An arginine projects from a loop of the tRNA-binding domain of the Campylobacter jejuni phenylalanine--tRNA ligase beta subunit, where it meets the acidic face of a 64-residue minibinder. All structures and binding outcomes described here are computed, not measured.

The target sequence is: LKAPDKVVVGYVKEKIKHENSDKLSICQVDIGSETLQIVCGAANVDAGQFVAVATKGAIMPNGMEIKEAKLRGVDSCGMLCSSLELGFEKINEGIMLLDESIGKLELGRPLN

The starting binder is: GNMTLKEMILDARDDAIDYAKENYGREEAEPEDYVMVLMHMFHDVFAQGMTVEELKEEIIEVLQ

Predicted starting complex, target first:
Amino acid sequence: LKAPDKVVVGYVKEKIKHENSDKLSICQVDIGSETLQIVCGAANVDAGQFVAVATKGAIMPNGMEIKEAKLRGVDSCGMLCSSLELGFEKINEGIMLLDESIGKLELGRPLN
Amino acid sequence: GNMTLKEMILDARDDAIDYAKENYGREEAEPEDYVMVLMHMFHDVFAQGMTVEELKEEIIEVLQ
Repeated sequence: LKAPDKVVVGYVKEKIKHENSDKLSICQVDIGSETLQIVCGAANVDAGQFVAVATKGAIMPNGMEIKEAKLRGVDSCGMLCSSLELGFEKINEGIMLLDESIGKLELGRPLN
Repeated sequence: GNMTLKEMILDARDDAIDYAKENYGREEAEPEDYVMVLMHMFHDVFAQGMTVEELKEEIIEVLQ
């Protein structure tokens, strides 16, 4: 019922389409302590959104560990998560978009 | 509307091959390479309670 450790509130400062993929966006995501570059294929990702960021070392409910990866030539330092990936009910088509219903949207705040 | 898991796996083939080359120097994609690409591309793959190991099994089956 709770999000995994190392999943935090982030803010998408910038989103650009990946030059070498029709599916991927390159996002600059502010988590308070730093800004992470994260590659994301969700159709609903856009600048100005508050999002759930699985940071390096997070273990997702399905057993996958989040780690740094290069995707089509671009480094990705985390993953933007859907509510279903975090073990919650479906909230959005694509990644989960956060609002104040979860409390204060302080960047870097753990979701667990 | 939505893609089936088989369609997602097949759609990810070129991305998984690139991932394998860029991250590990492999010329062919392995099931784990597909898992990484699918997680970043499609955010409903694991919604039905599928584990990473179950997804790898499905990938093997679809590609053979």

That arginine is the target's R72. From binder helix 1, D15 and D18 form salt bridges with it, while Y19, E22 and N23 lie along target residues 69 to 73. Helix 2 covers target M64 and M79, the following loop sets H43 against target E85, and V52 of helix 3 pairs with the backbone of target N62. Each variant mutates the incumbent, meaning the best binder so far.

Changing H to L at position 40 and V to S at position 52 is likely neutral for binding. L40 loses the backbone hydrogen bond to target G41 but adds packing against target M79. S52 trades valine's packing for further hydrogen bonding to target N62. Gains and losses may cancel, and neither mutation is kept.

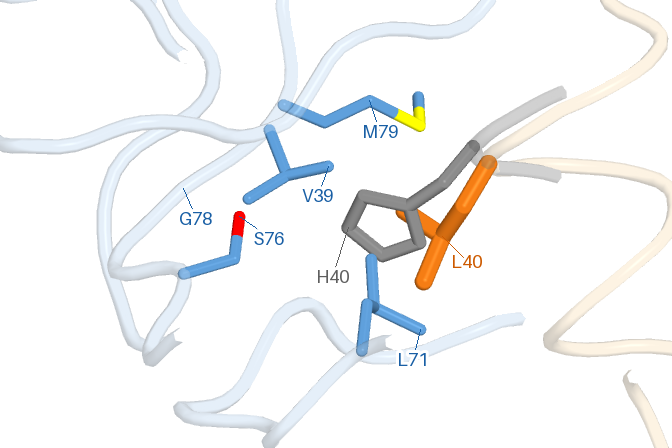
H to L at position 40, with the old side chain gray, the new one orange, and target residues, including L71 and M79, blue. These views use one predicted model apiece and draw its polar contacts as dashes; the text counts only contacts that most of the models share.

With F to I at position 46 and Q to E at position 48, the predicted interaction is undisturbed. The smaller isoleucine only grazes target N62, where phenylalanine rested, and loop position 48 has no lasting contact either way. The aromatic ring seems to contribute little.

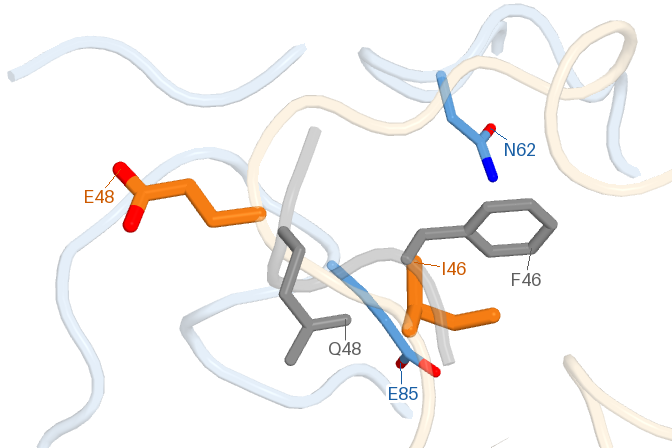
F to I at position 46 and Q to E at position 48, with target N62 and E85.

The variant with H to F at position 40 is modelled as an equally effective binder. Phenylalanine preserves the backbone bond to target G41 and spreads from target L71 onto G78 and M79. Histidine's polar ring therefore appears dispensable here.

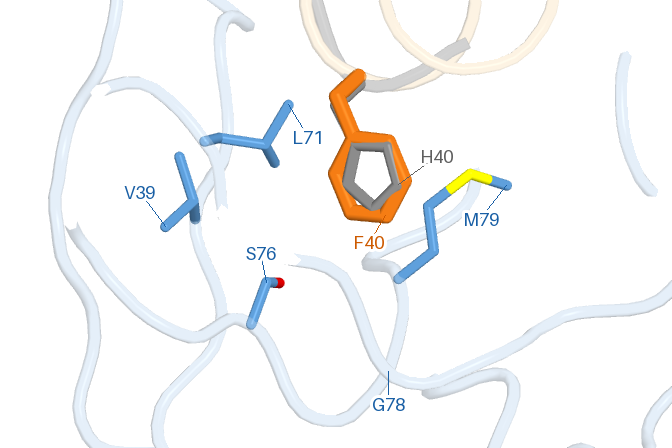
H to F at position 40, with target L71, G78 and M79.

Placing M to Q at position 39 and T to G at position 51 in the incumbent leaves computed binding where it was. Glutamine, similar in length to methionine, lies against the same target M64 and M79. Loop position 51 merely brushes target N62, with or without a side chain.

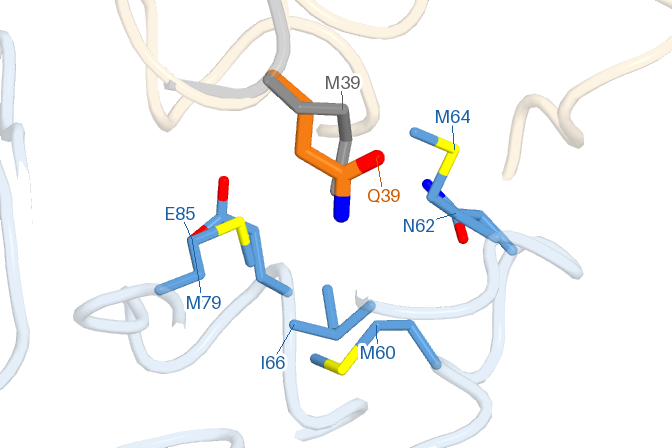
M to Q at position 39, with target M64 and M79.

Mutating F to H at position 42 and V to H at position 52 is likely neutral. H42 gives up a marginal contact with target E85. H52 loses the backbone pairing with target N62, but still hydrogen bonds to that residue and covers target G63 and M64, which may suffice.

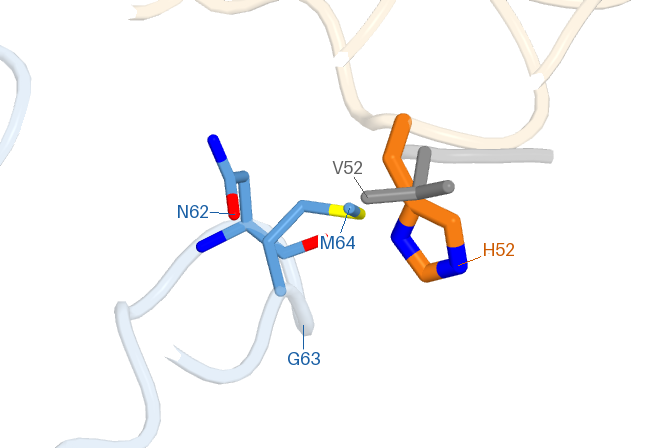
V to H at position 52, with target N62, G63 and M64.

After A to E at position 47, the modelled interaction is unchanged. The longer loop side chain settles against target L84 and forms a salt bridge with target K90. Elsewhere, binder D18 loses its bridge to target R72, and binder E22 and M41 lose some packing, possibly offsetting the gain.

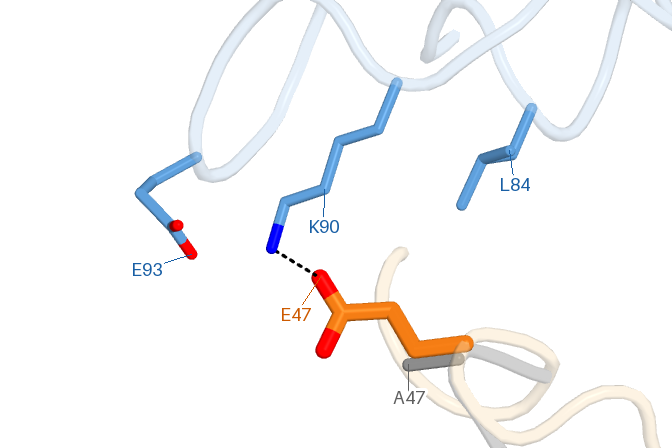
A to E at position 47, with target L84, K90 and E93 and the old binder laid onto the new pose.

The variant with D to Q at position 14 is predicted to bind as well as the incumbent, still the starting design. Both side chains only skim target R72, so this charge on helix 1 seems to matter little.

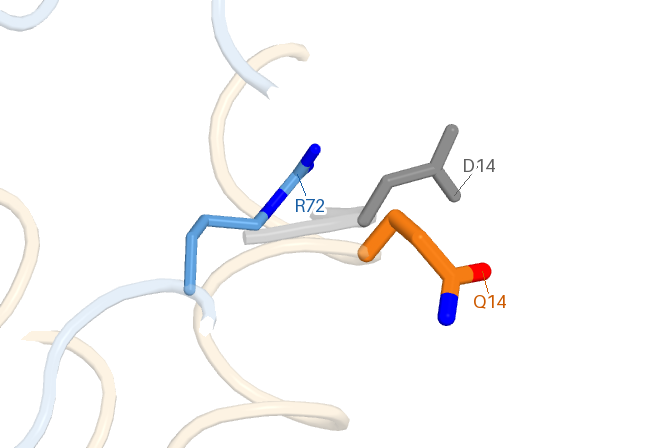
D to Q at position 14, with target R72.

Introducing F to M at position 46 and M to L at position 50 shifts predicted binding favorably. Flexible M46 keeps the contact with target N62 and also reaches target L84 and E85, while position 50 stays at the fringe. The wider packing is the plausible cause, though neither mutation is tested alone. Both pass into the new incumbent.

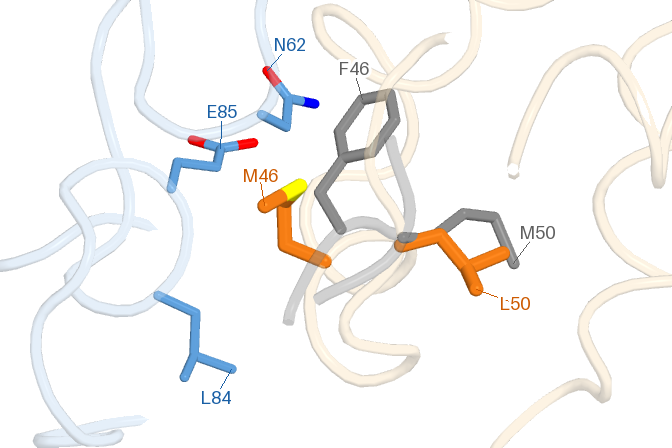
F to M at position 46 and M to L at position 50, with target N62, L84 and E85.

Changing N to Y at position 23 is likely very detrimental to binding. Asparagine nestles against target K70 and hydrogen bonds to its backbone, whereas tyrosine makes only glancing contacts. Binder D15, D18 and Y19 also lose interactions, suggesting that the bulky ring unseats helix 1.

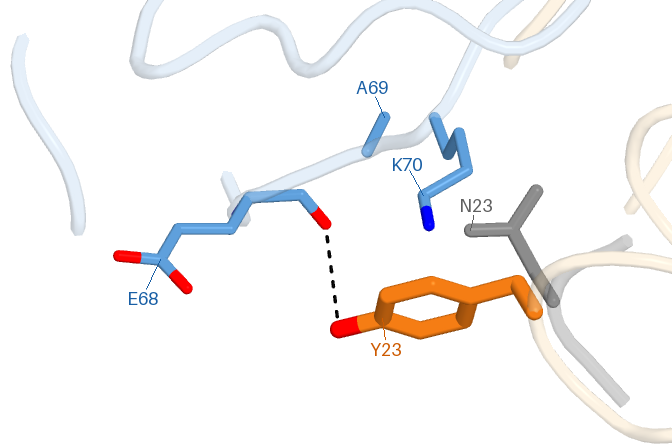
N to Y at position 23, with target E68, A69 and K70.

With E to H at position 22 and N to V at position 23, the computed interaction is severely undermined. H22 forfeits glutamate's hydrogen bonds to the backbone of target R72 and G73, and V23, lacking a polar group, lets go of target K70. Losing this hold on the target backbone probably explains the drop, although each mutation's share is unknown.

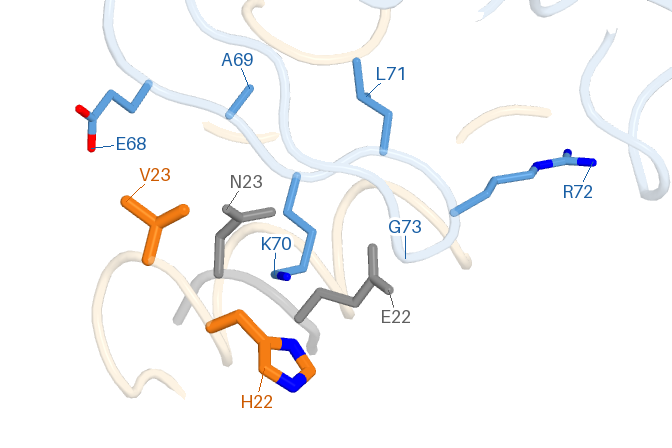
E to H at position 22 and N to V at position 23, with target K70, R72 and G73.

The variant with Y to Q at position 19 and F to E at position 42 is a far weaker predicted binder. Q19 retains target L71 and bonds to the backbone of target K70, but leaves target A69. E42 replaces packing against target K23 with a salt bridge, while binder D11 and D15 lose theirs to that lysine. A new ion pair may thus simply displace existing ones.

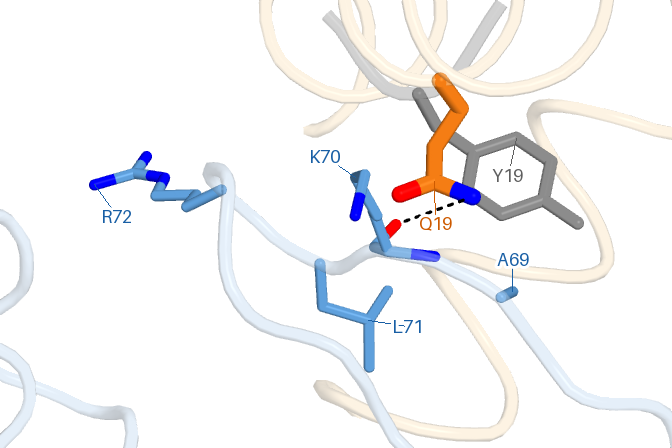
Y to Q at position 19, with target A69, K70 and L71.

Placing M to W at position 39 and L to Y at position 50 in the incumbent shifts modelled binding unfavorably. W39 adds target N62 and E85 to methionine's contacts, and Y50 remains peripheral. Yet binder D11 and D15 lose their bridges to target K23, so the added bulk may disturb how helix 1 sits.

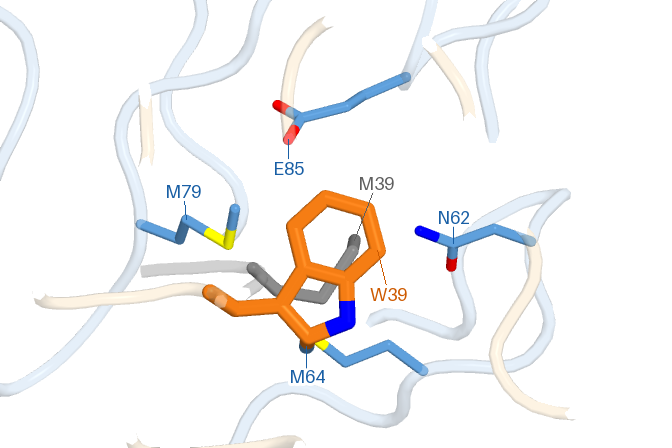
M to W at position 39, with target N62, M64, M79 and E85.

Mutating D to Q at position 15 and D to E at position 18 is likely neutral for binding. Q15 exchanges salt bridges with target K23 and R72 for packing against the arginine, and E18 maintains its predecessor's bridge to R72. Position 15 apparently does not need a charge.

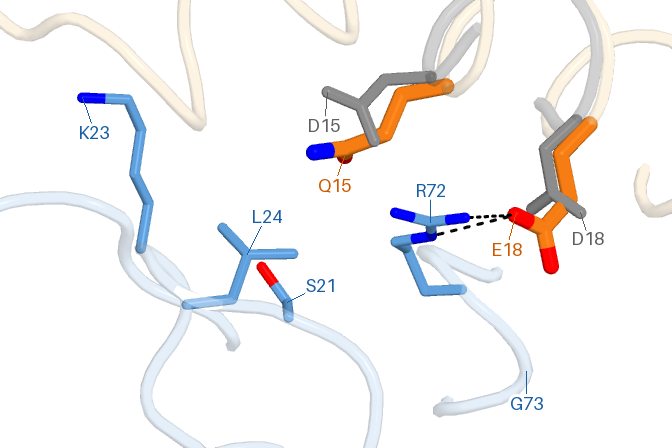
D to Q at position 15 and D to E at position 18, with target K23 and R72.

Owing to D to W at position 15 and V to H at position 52, the predicted interaction is undermined. W15 rests on target L24 and R72 in place of the salt bridges, and binder D18 loses its packing against that arginine. H52 keeps the backbone bond to target N62 but not the packing. Since H52 appeared in a neutral pair earlier, suspicion falls on tryptophan's size, without proof.

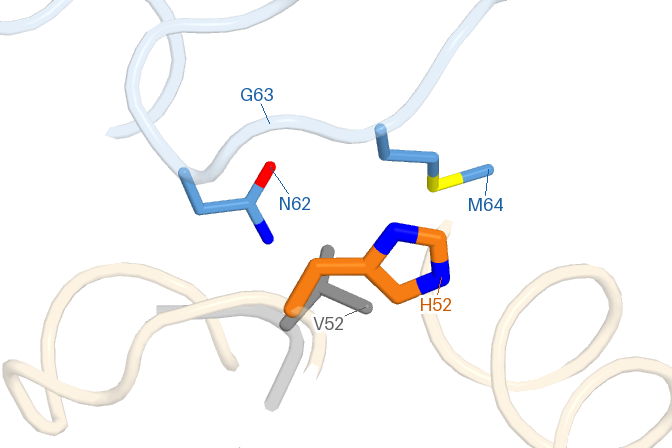
V to H at position 52, with target N62, G63 and M64.

The variant with N to H at position 23 and F to Y at position 42 is expected to be a much weaker binder. Y42 lies against target K23 as phenylalanine did, but H23 abandons target K70 for K67 and the backbone of E68. Binder D11 switches from target K23 to R72, which suggests that helix 1 has shifted.

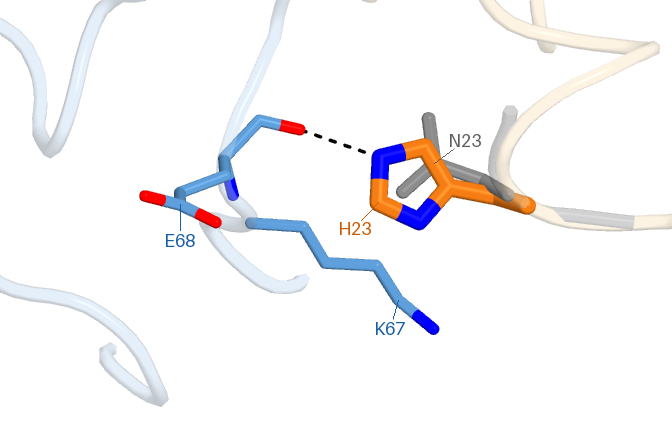
N to H at position 23, with target K67 and E68 and the old binder laid onto the new pose.

Introducing D to E at position 14 and N to D at position 23 shifts computed binding sharply for the worse. The local contacts do not explain this: E14 gains a bridge to target R72, and D23 still bonds to the backbone of target K70. However, binder D15, Y19 and E22 all lose interactions. Aspartate has asparagine's shape but is charged and lacks its hydrogen bond donor, which may alter the fit.

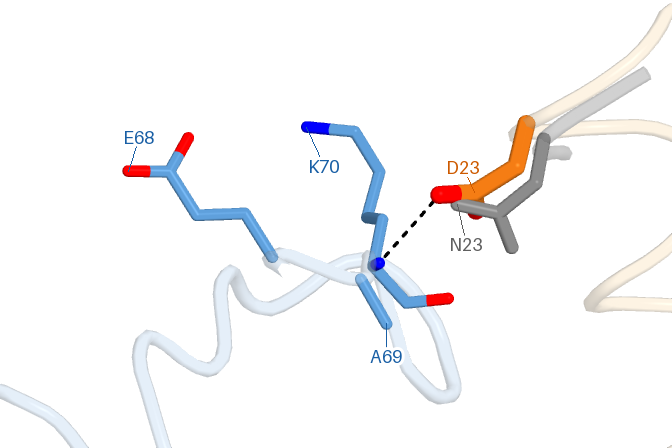
N to D at position 23, with target E68, A69 and K70.

Changing M to Y at position 36 and A to E at position 47 is likely beneficial for binding. On helix 2, Y36 still covers target M64 and extends to target K67, hydrogen bonding to its backbone. Binder Y19 and Y24 now bond to K67 too, although binder D15 loses its bridge to target K23. E47 again meets target L84 and K90, despite the like charge of target E93 nearby. E47 alone was neutral in the starting design, which points to Y36 or the combination. Both are carried forward.

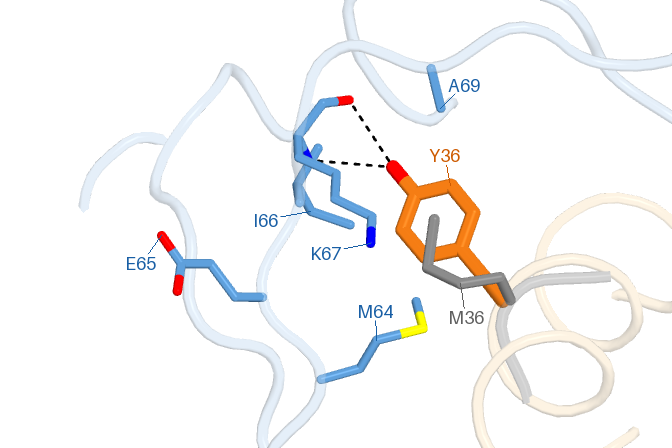
M to Y at position 36, with target M64 and K67.

With D to V at position 15, the modelled interaction is reinforced. The aspartate, by now bridging only to target R72, gives way to a compact hydrophobic group lying against that arginine. Valine may suit the arginine's aliphatic stem better than polar glutamine or bulky tryptophan, and it is cheaper to strip of water than a carboxylate. This variant becomes the incumbent.

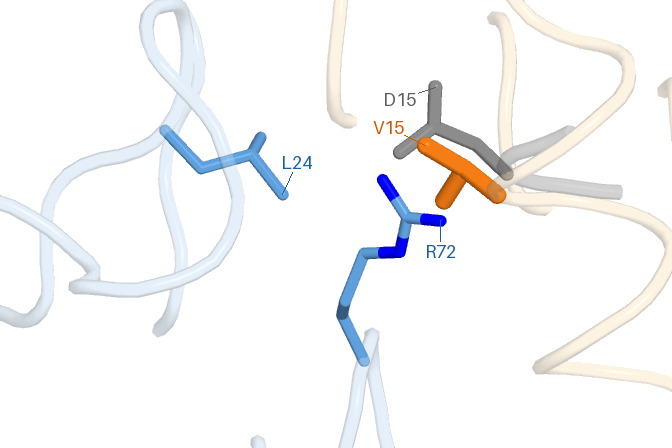
D to V at position 15, with target L24 and R72.

The variant with Y to D at position 24 and T to L at position 51 is predicted to be an equally effective binder. D24 drops the hydrogen bond to target K67, while L51 makes fuller contact with target N62. The effects are either small or compensating, and the incumbent stands.

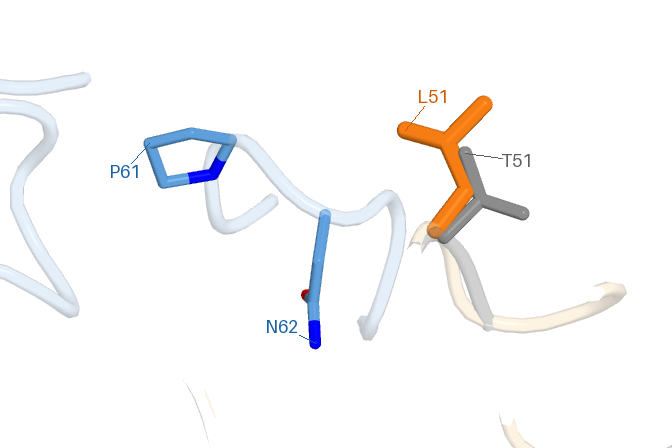
T to L at position 51, with target P61 and N62.

The best design overall carries V15, Y36, M46, E47 and L50, and its predicted binding is far better than that of the start, with a confidently modelled interface.

Its sequence is: GNMTLKEMILDARDVAIDYAKENYGREEAEPEDYVYVLMHMFHDVMEQGLTVEELKEEIIEVLQ

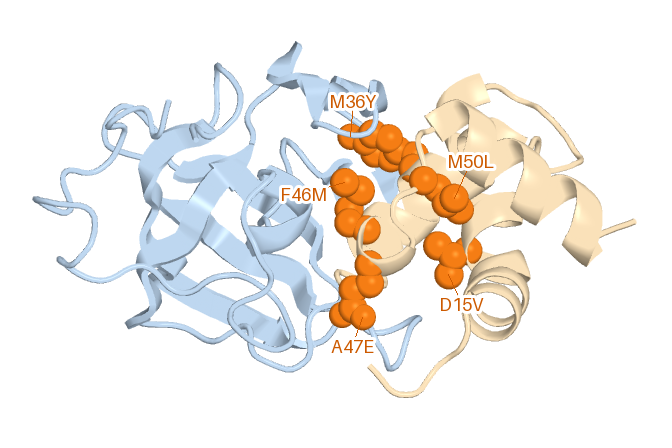
The final complex, with the target pale blue, the binder pale orange, and side chains that differ from the start as orange spheres.

The predictions favor a binder whose first helix grips the target backbone from K70 to G73 through a glutamate at 22 and, above all, an asparagine at 23, since every variant replacing that amide fares far worse. Alongside, they favor tyrosine at 19, a small hydrophobic residue at 15, and retained acids at 11 and 18 facing target K23 and R72. Further on, the preferred design has tyrosine at 36 reaching target K67, methionine at 46 over target L84 and E85, and glutamate at 47 near target K90, though each arrived in a pair. Binder H43 is closely engaged throughout but untested, while positions 14, 40 and 51 tolerate change.

The models disfavor variants with tryptophan at 15 or 39, or with glutamine at 19 combined with an acid at 42. Each of these makes new contacts but sheds others along helix 1, so an added contact seems most useful when that helix keeps its seat.